Substitutions in a nanobody directed at a sigma-70 region 4 domain-containing protein

The target is an RNA polymerase sigma-70 region 4 domain-containing protein, possibly represented here by a single domain. Its binding site is largely helical, with a charged stretch from Lys17 to Glu25, a segment running from Glu31 to Lys43, the loop residue Val45, and a patch around Phe49 and Ser53. All structures and binding effects described here are computed predictions, not experimental measurements.

Target sequence: MSKEILKINSFFKSALKHEVEQVKEKIVLSERQEKIFDMFYIKKVDIGFIADSLYVSVSVINEELKSIRKKVLKVI

Starting nanobody (VHH) sequence: QVQLQESGGGLVQAGGSLRLSCAASGSISGIKWLGWYRQAPGKQRELVAVIYGDNIAYADSVKGRFTISRDNAKNTVYLQMDSLRPEDTAVYYCNADDIRSPESDYWGQGTQVTVSS

The predicted pose of the binder on its target:
Amino acid sequence: MSKEILKINSFFKSALKHEVEQVKEKIVLSERQEKIFDMFYIKKVDIGFIADSLYVSVSVINEELKSIRKKVLKVI
Amino acid sequence: QVQLQESGGGLVQAGGSLRLSCAASGSISGIKWLGWYRQAPGKQRELVAVIYGDNIAYADSVKGRFTISRDNAKNTVYLQMDSLRPEDTAVYYCNADDIRSPESDYWGQGTQVTVSS
């Protein structure tokens, strides 16, 4: 697990809901990325459930999460 | 603040059906996250079904048997549970969450569902 992934995981493990929202306000997410962010980081929903809810594969969710993490790292 | 109250739980034989209702004290039409969770004895609470905006999703264990819906005029969320199994036995909780507001994560008190074999 990379140092970058560990930093993101540590942030979201301890973050309050308003702190997560502040991060989201500083980055630009697509409509699908906003839904993935909400479900994964705020509601703590597993990736399989997210993929089903958005009618995409788990691989697509993982690719979007990689993009989201790059954006989050620039502001935390 | 929104108050949620579940009803419709009870004892039912395997193969039977129940319809849970979640009455809200205010409008739910603008609420982004409307969900049903359940917690069996000794287990963690799990998401069973959700309406998230225009999307509806179910846990694999209940797909094809459970249906979530809402009636905005009655400010009520429903969970229709068909083909019930003993492993569906749990306390079922309704959740309404605007997600973006820190104090918008609302939960009901729960309703017991018991499925006998």
């Amino acid at each position: 697990m990379s140092k970058e992934i560990l930093k993101i995981n540590s942030f979201f493990k301890s973050a309050l809901k308003h702190e997560v929202e502040q991060v989201k306000e500083k980055i630009v997410l697509s409509e699908r990325q906003e839904k993935i962010f909400d479900m994964f980081y705020i509601k703590k929903v597993d990736i399989g459930f997210i993929a089903d809810s958005l009618y995409v594969s788990v691989s697509v969710i993982n690719e979007e999460l990689k993009s989201i993490r790059k954006k989050v790292l620039k502001v935390i | 603040q929104v108050q949620l109250q579940e009803s419709g739980g009870g004892l039912v034989q395997a193969g039977g059906s129940l319809r849970l209702s979640c009455a809200a004290s205010g409008s739910i039409s603008g609420i982004k996250w409307l969900g049903w969770y359940r917690q069996a004895p000794g287990k963690q609470r799990e998401l069973v079904a959700v309406i998230y905006g225009d999307n509806i999703a179910y846990a694999d264990s209940v797909k094809g048997r459970f249906t979530i819906s809402r009636d905005n005029a009655k400010n009520t969320v429903y969970l229709q549970m068909d083909s019930l199994r003993p492993e569906d036995t749990a306390v079922y909780y309704c959740n309404a969450d605007d997600i973006r507001s820190p104090e918008s994560d609302y939960w009901g008190q729960g309703t017991q569902v018991t499925v006998s074999s």

Residues are numbered sequentially along each chain, without an antibody numbering scheme. Every substitution is in the binder, and each variant is built on the working design, the best so far, which is initially the starting nanobody.

1. Judged against the working design, p.Tyr58Arg/p.Ala59Gly/p.Pro102Leu confers diminished predicted binding. CDR2 positions 58 and 59 only graze target Phe49 before and after, with Arg58 also brushing target Asp52. In CDR3, Leu102 rests on target His18 as proline does. Binder Asp60 loses its unfavorable proximity to target Asp52, so the contacts do not explain the decline. Added backbone flexibility is one possible cause, but no substitution can be singled out.

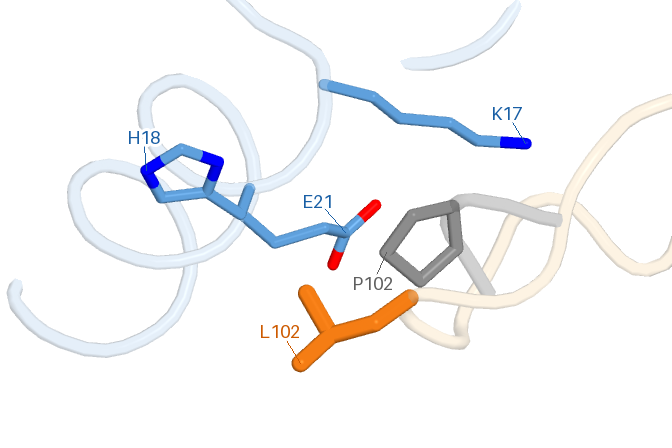
The p.Pro102Leu substitution near target Lys17, His18 and Glu21, with the old side chain gray, the new one orange and target residues blue. Throughout, dashed lines are the polar contacts of just the one model drawn; only those that persist from model to model count as bonds in the text.

2. Per the model, p.Asn55Asp in CDR2 probably does not alter affinity for the target. Asn55 hydrogen-bonds to target Lys35 and the backbone of target Ser53, whereas Asp55 forms only a salt bridge with Lys35. Elsewhere, binder Arg100 gains a salt bridge with target Glu34, and binder Ser101 loses its backbone hydrogen bond to target Lys17. These exchanges appear to cancel, and Asn55 stays.

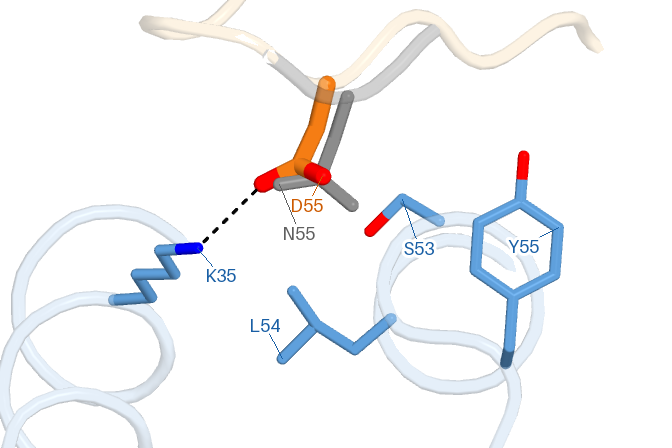
The p.Asn55Asp substitution near target Lys35, Ser53, Leu54 and Tyr55.

3. The modelled interface after p.Pro102Phe is plausibly as stable as before. The aromatic ring takes over proline's packing against target His18. Binder Arg100 pairs with target Glu34 and binder Ser104 hydrogen-bonds to target Lys17, but these additions bring no evident benefit, perhaps because water competes for such polar groups. Pro102 is retained.

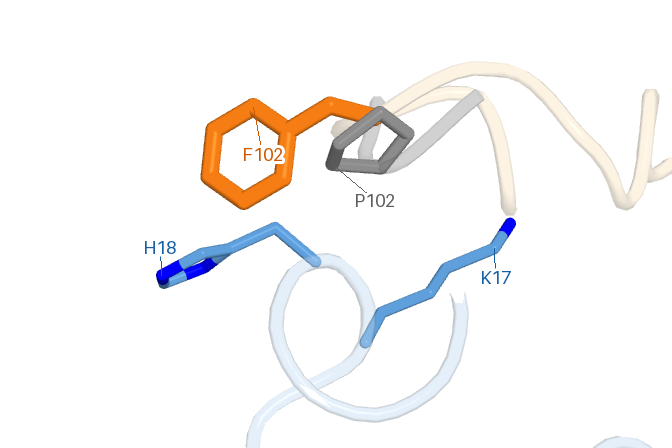
The p.Pro102Phe substitution near target Lys17 and His18.

4. Relative to the working design, p.Asp97Glu in CDR3 is predicted to weaken binding. Both acids form salt bridges with target Lys17 and Lys43, but only aspartate also packs against Lys43. Although binder Arg100 again reaches target Glu34, binder Asp105 loses its salt bridge with Lys43 and binder Pro102 comes off target His18. The extra methylene probably disturbs the fit of the loop around the lysines, even with the charge conserved. Asp97 is kept.

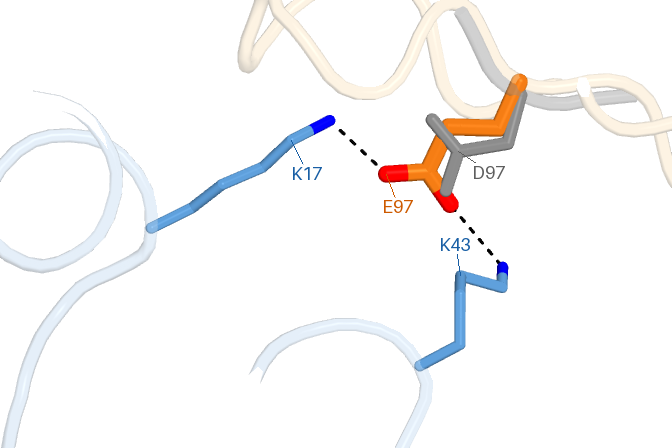
The p.Asp97Glu substitution near target Lys17 and Lys43.

5. According to the model, p.Ile99Leu in CDR3 probably boosts affinity. Isoleucine lies against target Asp38, Ile42 and Lys43, while leucine keeps only Asp38 and Lys43. The backbone hydrogen bond from binder Ser101 to target Lys17 also disappears, so the gain does not come from additional contacts. Leucine branches farther from the backbone and may fit with less strain. This variant becomes the working design.

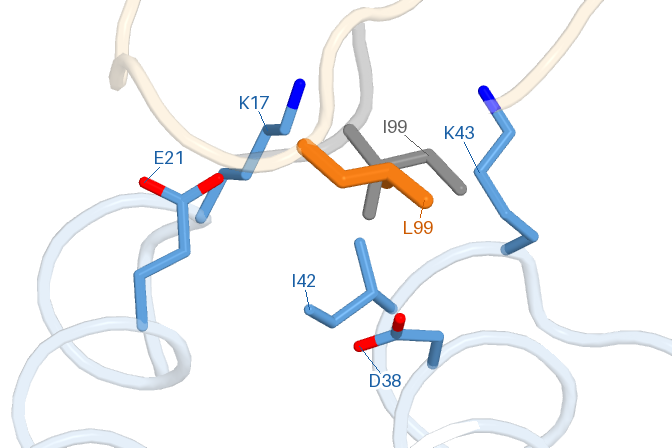
The p.Ile99Leu substitution near target Lys17, Glu21, Asp38, Ile42 and Lys43.

6. The predicted interface after p.Trp33Phe/p.Tyr52Ala/p.Asp105His is far less stable, and no reliable binding mode emerges. In the working design, Trp33 of CDR1 covers target Met39, Lys43 and Val45. Tyr52 of CDR2 lies against target Lys35, Asp38 and Met39 and hydrogen-bonds to Asp38, while Asp105 of CDR3 pairs with target Lys43. Shrinking two aromatic residues while removing an acid plausibly strips too much from the center of the interface. The variant is discarded.

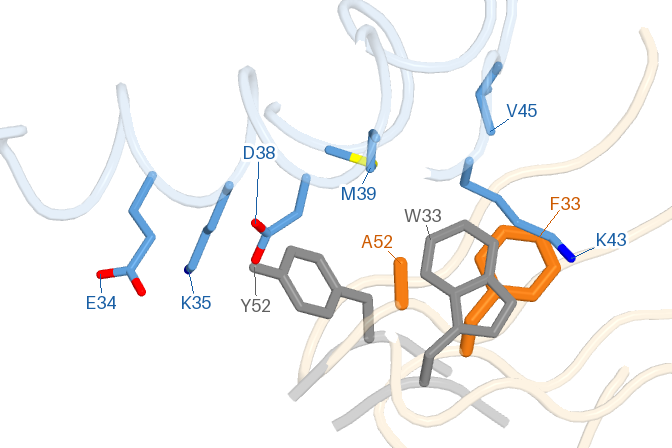
The p.Trp33Phe/p.Tyr52Ala substitutions near target Glu34, Lys35, Asp38, Met39, Lys43 and Val45.

7. Judged against the working design, p.Trp33Glu/p.Ala59Tyr/p.Asn95Trp confers greatly diminished predicted binding, with no dependable placement on the target. Glutamate puts a charge where the indole meets the nonpolar target residues Met39 and Val45. Tryptophan at CDR3 position 95 replaces a small hydrogen-bonding partner of target Lys43, and Tyr59 adds bulk where alanine only skims target Phe49. Lost packing and crowding could both contribute, and none of the three is kept.

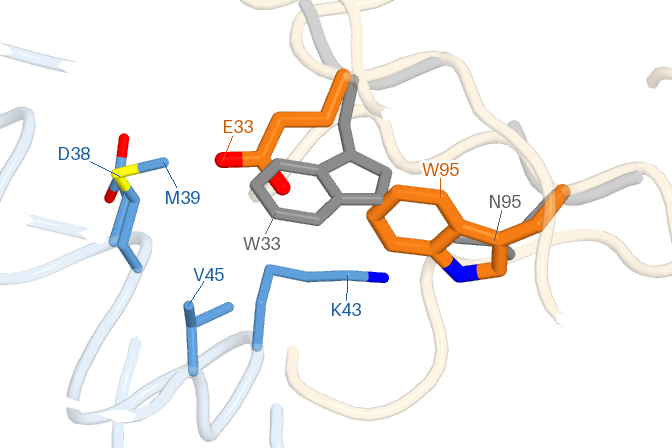
The p.Trp33Glu/p.Asn95Trp substitutions, laid onto the earlier design's pose, near target Asp38, Met39, Lys43 and Val45.

8. Per the model, p.Tyr52Trp/p.Leu99Asp/p.Ser101Gln probably lowers affinity sharply, and the bound arrangement becomes uncertain. Asp99 would bring a negative charge to where leucine packs on target Asp38, which suggests repulsion. Trp52 requires more room than tyrosine beside target Lys35, Asp38 and Met39, while Gln101 replaces a CDR3 serine only lightly touching target Lys17 and Glu21. Their effects cannot be separated, and the working design stands.

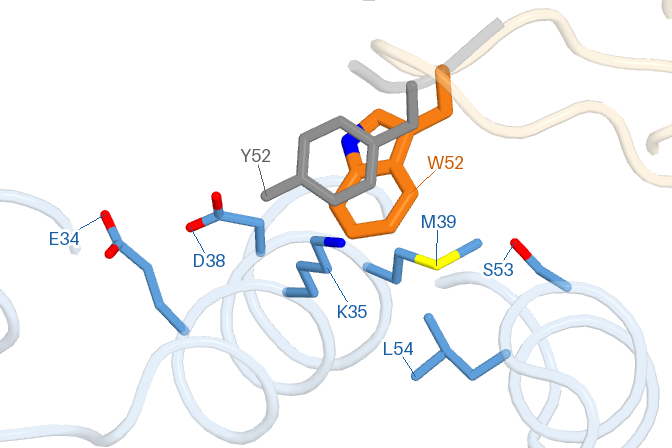
The p.Tyr52Trp substitution near target Glu34, Lys35, Asp38, Met39, Ser53 and Leu54.

9. The modelled interface after p.Ala57Gly in CDR2 is plausibly more stable. Alanine packs against target Phe49 and Ser53, whereas glycine makes only slight contact with them, and binder Asn55 now packs on target Leu54. Removing the methyl group may let the loop settle more comfortably against this helix, helped by glycine's wider range of backbone angles. Gly57 joins Leu99 in the working design.

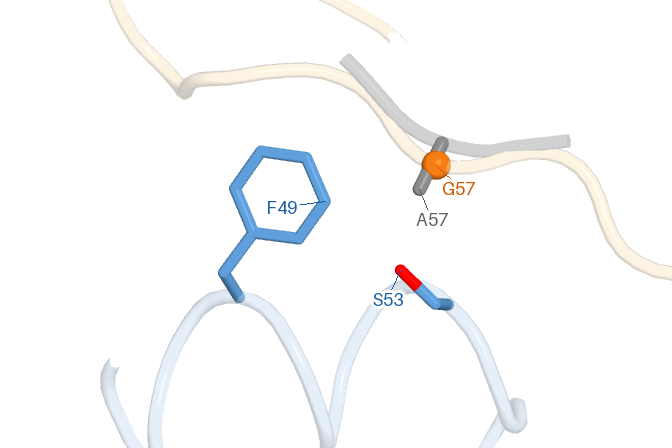
The p.Ala57Gly substitution near target Phe49 and Ser53.

10. Compared with the working design, p.Gly57Ser confers diminished predicted binding. Serine restores packing on target Phe49 and Ser53 and adds a hydrogen bond to Ser53, yet binder Asn55 loses its contact with target Leu54. Alanine and serine thus show the same pattern, suggesting that even a small side chain here holds the neighboring part of CDR2 away from the target. Gly57 remains.

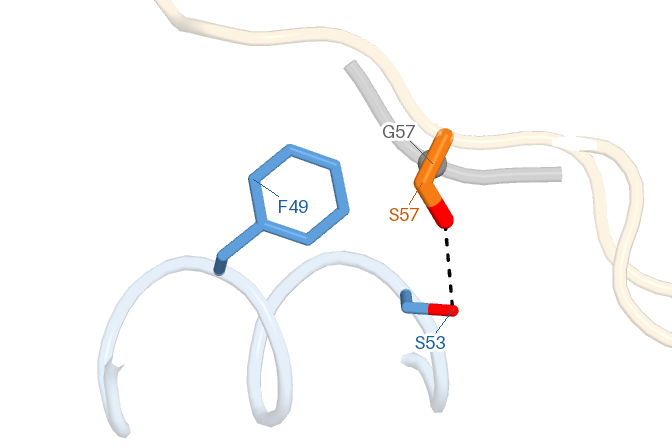
The p.Gly57Ser substitution near target Phe49 and Ser53.

11. In the model, p.Asn55Asp, now on the Gly57 and Leu99 background, probably leaves affinity unaltered. A salt bridge with target Lys35 again replaces hydrogen bonds to Lys35 and the backbone of target Ser53, while packing on target Leu54 persists. Aspartate supplies charge but lacks the amide's hydrogen-bond donor, apparently an even trade. The working design keeps asparagine.

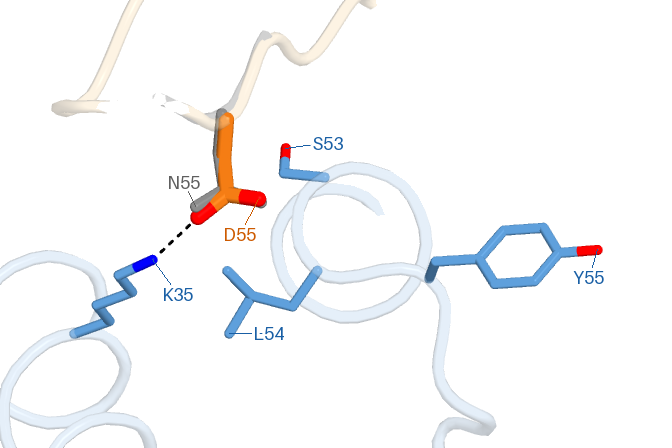
The p.Asn55Asp substitution near target Lys35, Ser53, Leu54 and Tyr55.

12. The computed interface after p.Leu34Ile in CDR1 is plausibly as stable as before. Neither residue makes a persistent contact with the target. This position usually faces the nanobody core, which presumably accommodates either hydrophobic isomer. The substitution is not adopted.

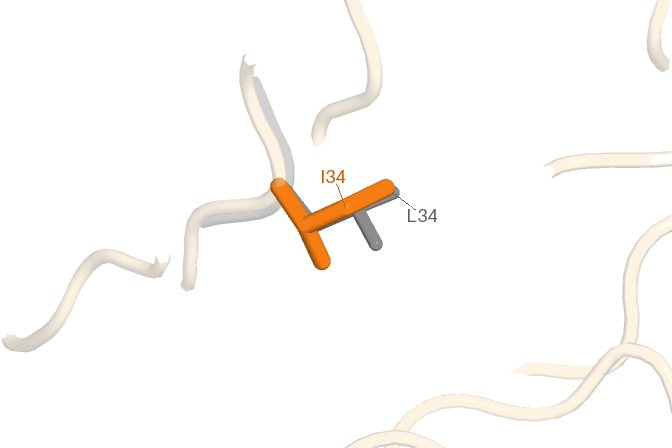
The p.Leu34Ile substitution, with no target residue close enough to be drawn.

13. Judged against the working design, p.Asp105Asn confers essentially no change in predicted binding. The salt bridge with target Lys43 gives way to marginal contact with Lys43 and target Lys17. That bridge therefore appears dispensable, possibly because binder Asn95 and Asp97 already engage Lys43. Asp105 stays in place.

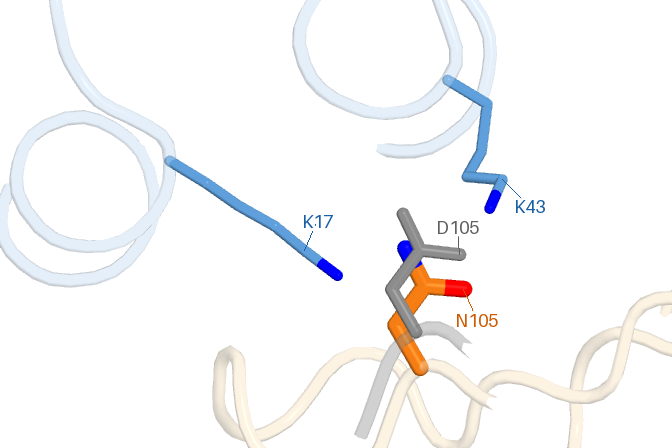
The p.Asp105Asn substitution near target Lys17 and Lys43.

14. Per the model, p.Tyr58His probably does not alter affinity. Both rings sit at the margin of the interface, just brushing target Phe49 and Asp52. With so little contact, the smaller and more polar ring seems to have little to gain or lose. Tyr58 is retained.

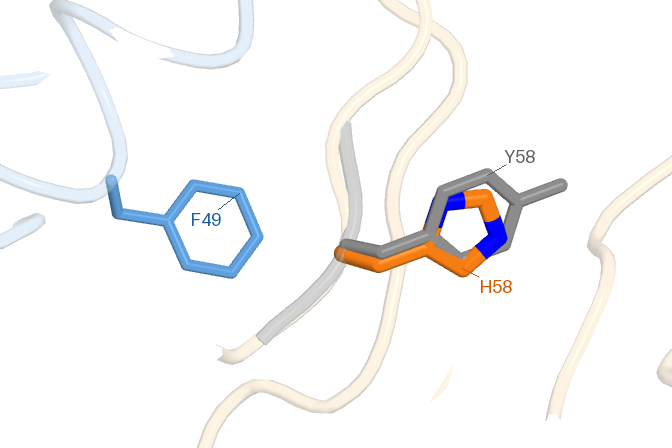
The p.Tyr58His substitution near target Phe49.

15. The predicted interface after p.Tyr52Leu/p.Asn55Asp/p.Glu103Gly is plausibly more stable. Leu52 keeps tyrosine's packing on target Lys35 and Met39 but gives up the contacts with target Asp38. Asp55 pairs with Lys35 and still packs on target Leu54, while CDR3 position 103 has no lasting target contact as either residue. Binder Leu99 gains a backbone hydrogen bond to target Lys24 and binder Ser101 gains one to target Glu21, while binder Trp33 leaves target Val45 and binder Pro102 leaves target His18. These shifts suggest that CDR3 resettles, perhaps aided by glycine's flexibility. Because p.Asn55Asp alone is neutral, the gain probably involves one or both of the other substitutions. All three enter the working design.

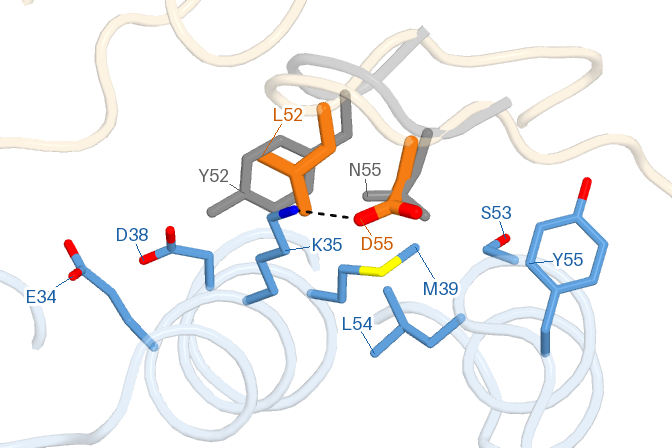
The p.Tyr52Leu/p.Asn55Asp substitutions near target Glu34, Lys35, Asp38, Met39, Ser53, Leu54 and Tyr55.

16. Relative to the working design, p.Leu52Pro/p.Asp54Glu/p.Gly57Ala confers much weaker predicted binding, and the complex cannot be modelled with confidence. Proline constrains the CDR2 backbone where leucine packs on target Lys35 and Met39. Glu54 lengthens an acid that pairs with Lys35 but also lies near the like charge of target Glu31. Ala57 restores the methyl group disfavored in variant 9. Together they may distort CDR2, and all are dropped.

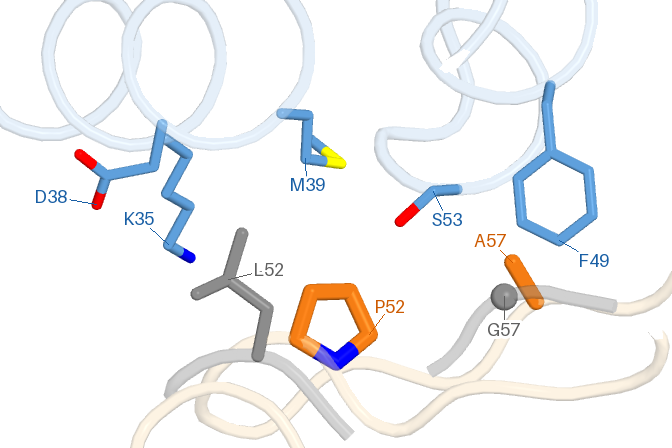
The p.Leu52Pro/p.Gly57Ala substitutions near target Lys35, Asp38, Met39, Phe49 and Ser53.

17. According to the model, p.Leu52Ile/p.Asn95Leu/p.Asp105Phe probably lowers affinity severely, leaving no trustworthy bound structure. Hydrophobic residues replace two polar partners of target Lys43, the hydrogen-bonding Asn95 and the salt-bridging Asp105. Isoleucine also changes the shape presented to target Lys35 and Met39. Variant 13 shows that the charge at 105 is expendable alone, but nonpolar bulk around the lysine may be much harder to tolerate. The working design is unchanged.

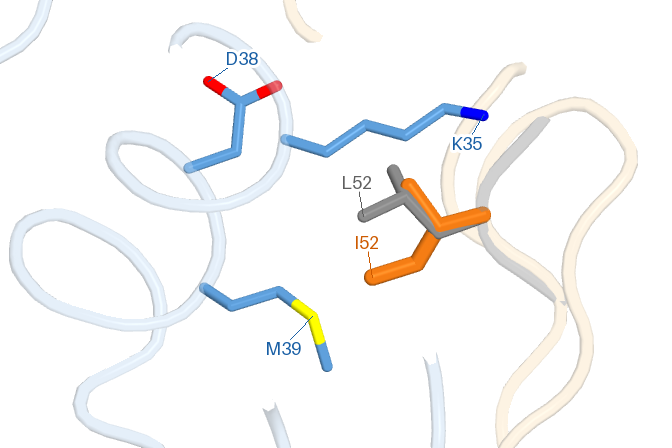
The p.Leu52Ile substitution, laid onto the earlier design's pose, near target Lys35, Asp38 and Met39.

18. The modelled interface after p.Ile56Lys/p.Tyr58Leu/p.Asp97Thr is plausibly less stable. The CDR2 positions remain peripheral: both residues at 56 graze target Ser53, with lysine also reaching target Tyr55, and both at 58 graze target Phe49. Thr97 relieves a like-charge approach to target Glu21 but exchanges salt bridges with target Lys17 and Lys43 for a hydrogen bond to Lys43. Binder Ser101 also loses its backbone hydrogen bond to Glu21. The missing salt bridges are a likely cause, although this is not tested separately, and the variant is set aside.

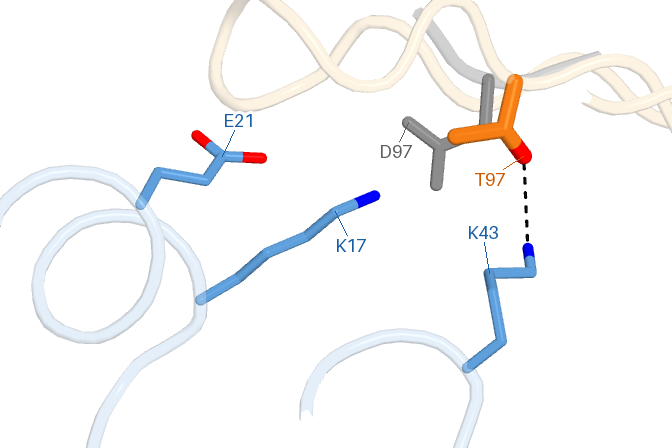
The p.Asp97Thr substitution near target Lys17, Glu21 and Lys43.

The best design overall is variant 15, which carries p.Tyr52Leu/p.Asn55Asp/p.Ala57Gly/p.Ile99Leu/p.Glu103Gly. Its interface is modelled with confidence, and its predicted binding is far better than that of the starting nanobody.

Final nanobody sequence: QVQLQESGGGLVQAGGSLRLSCAASGSISGIKWLGWYRQAPGKQRELVAVILGDDIGYADSVKGRFTISRDNAKNTVYLQMDSLRPEDTAVYYCNADDLRSPGSDYWGQGTQVTVSS

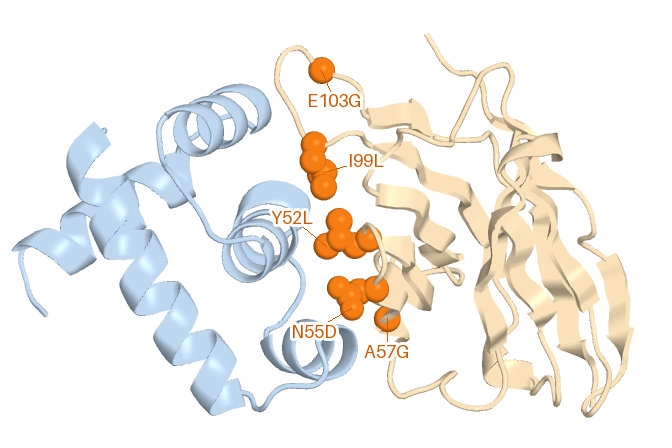
The whole final complex, with the target pale blue, the binder pale orange and side chains that differ from the start shown as orange spheres.

For this target, the predictions favor a binder that surrounds target Lys43 with both packing and polar partners. Binder Trp33 and Leu99 provide the packing, with Leu99 also meeting target Asp38 and Ile42 in the final model. Asn95 supplies a hydrogen bond, and the short acid Asp97 bridges to both Lys43 and target Lys17, while position 105 accepts aspartate or asparagine. The CDR3 backbone at 99 and 101 hydrogen-bonds to target Glu21, Lys24 and Glu25.

Across the rest of the site, the models favor leucine or tyrosine at binder position 52 against target Lys35 and Met39, aspartate or asparagine at 55 beside Lys35, and glycine at 57. Binder Leu47 and Val50 give nonpolar cover to target Phe49. Binder Lys32 pairs with target Glu34 and Asp38, and binder Lys63 with target Asp52, though these four binder positions are not varied.

The predictions argue most directly against a longer acid at 97 and against even a small side chain at 57. With less certainty, since the evidence comes from combined substitutions, they also disfavor replacing Trp33, placing hydrophobic bulk at 95 or 105, removing the charge at 97, adding an acid at 99, or putting proline at 52.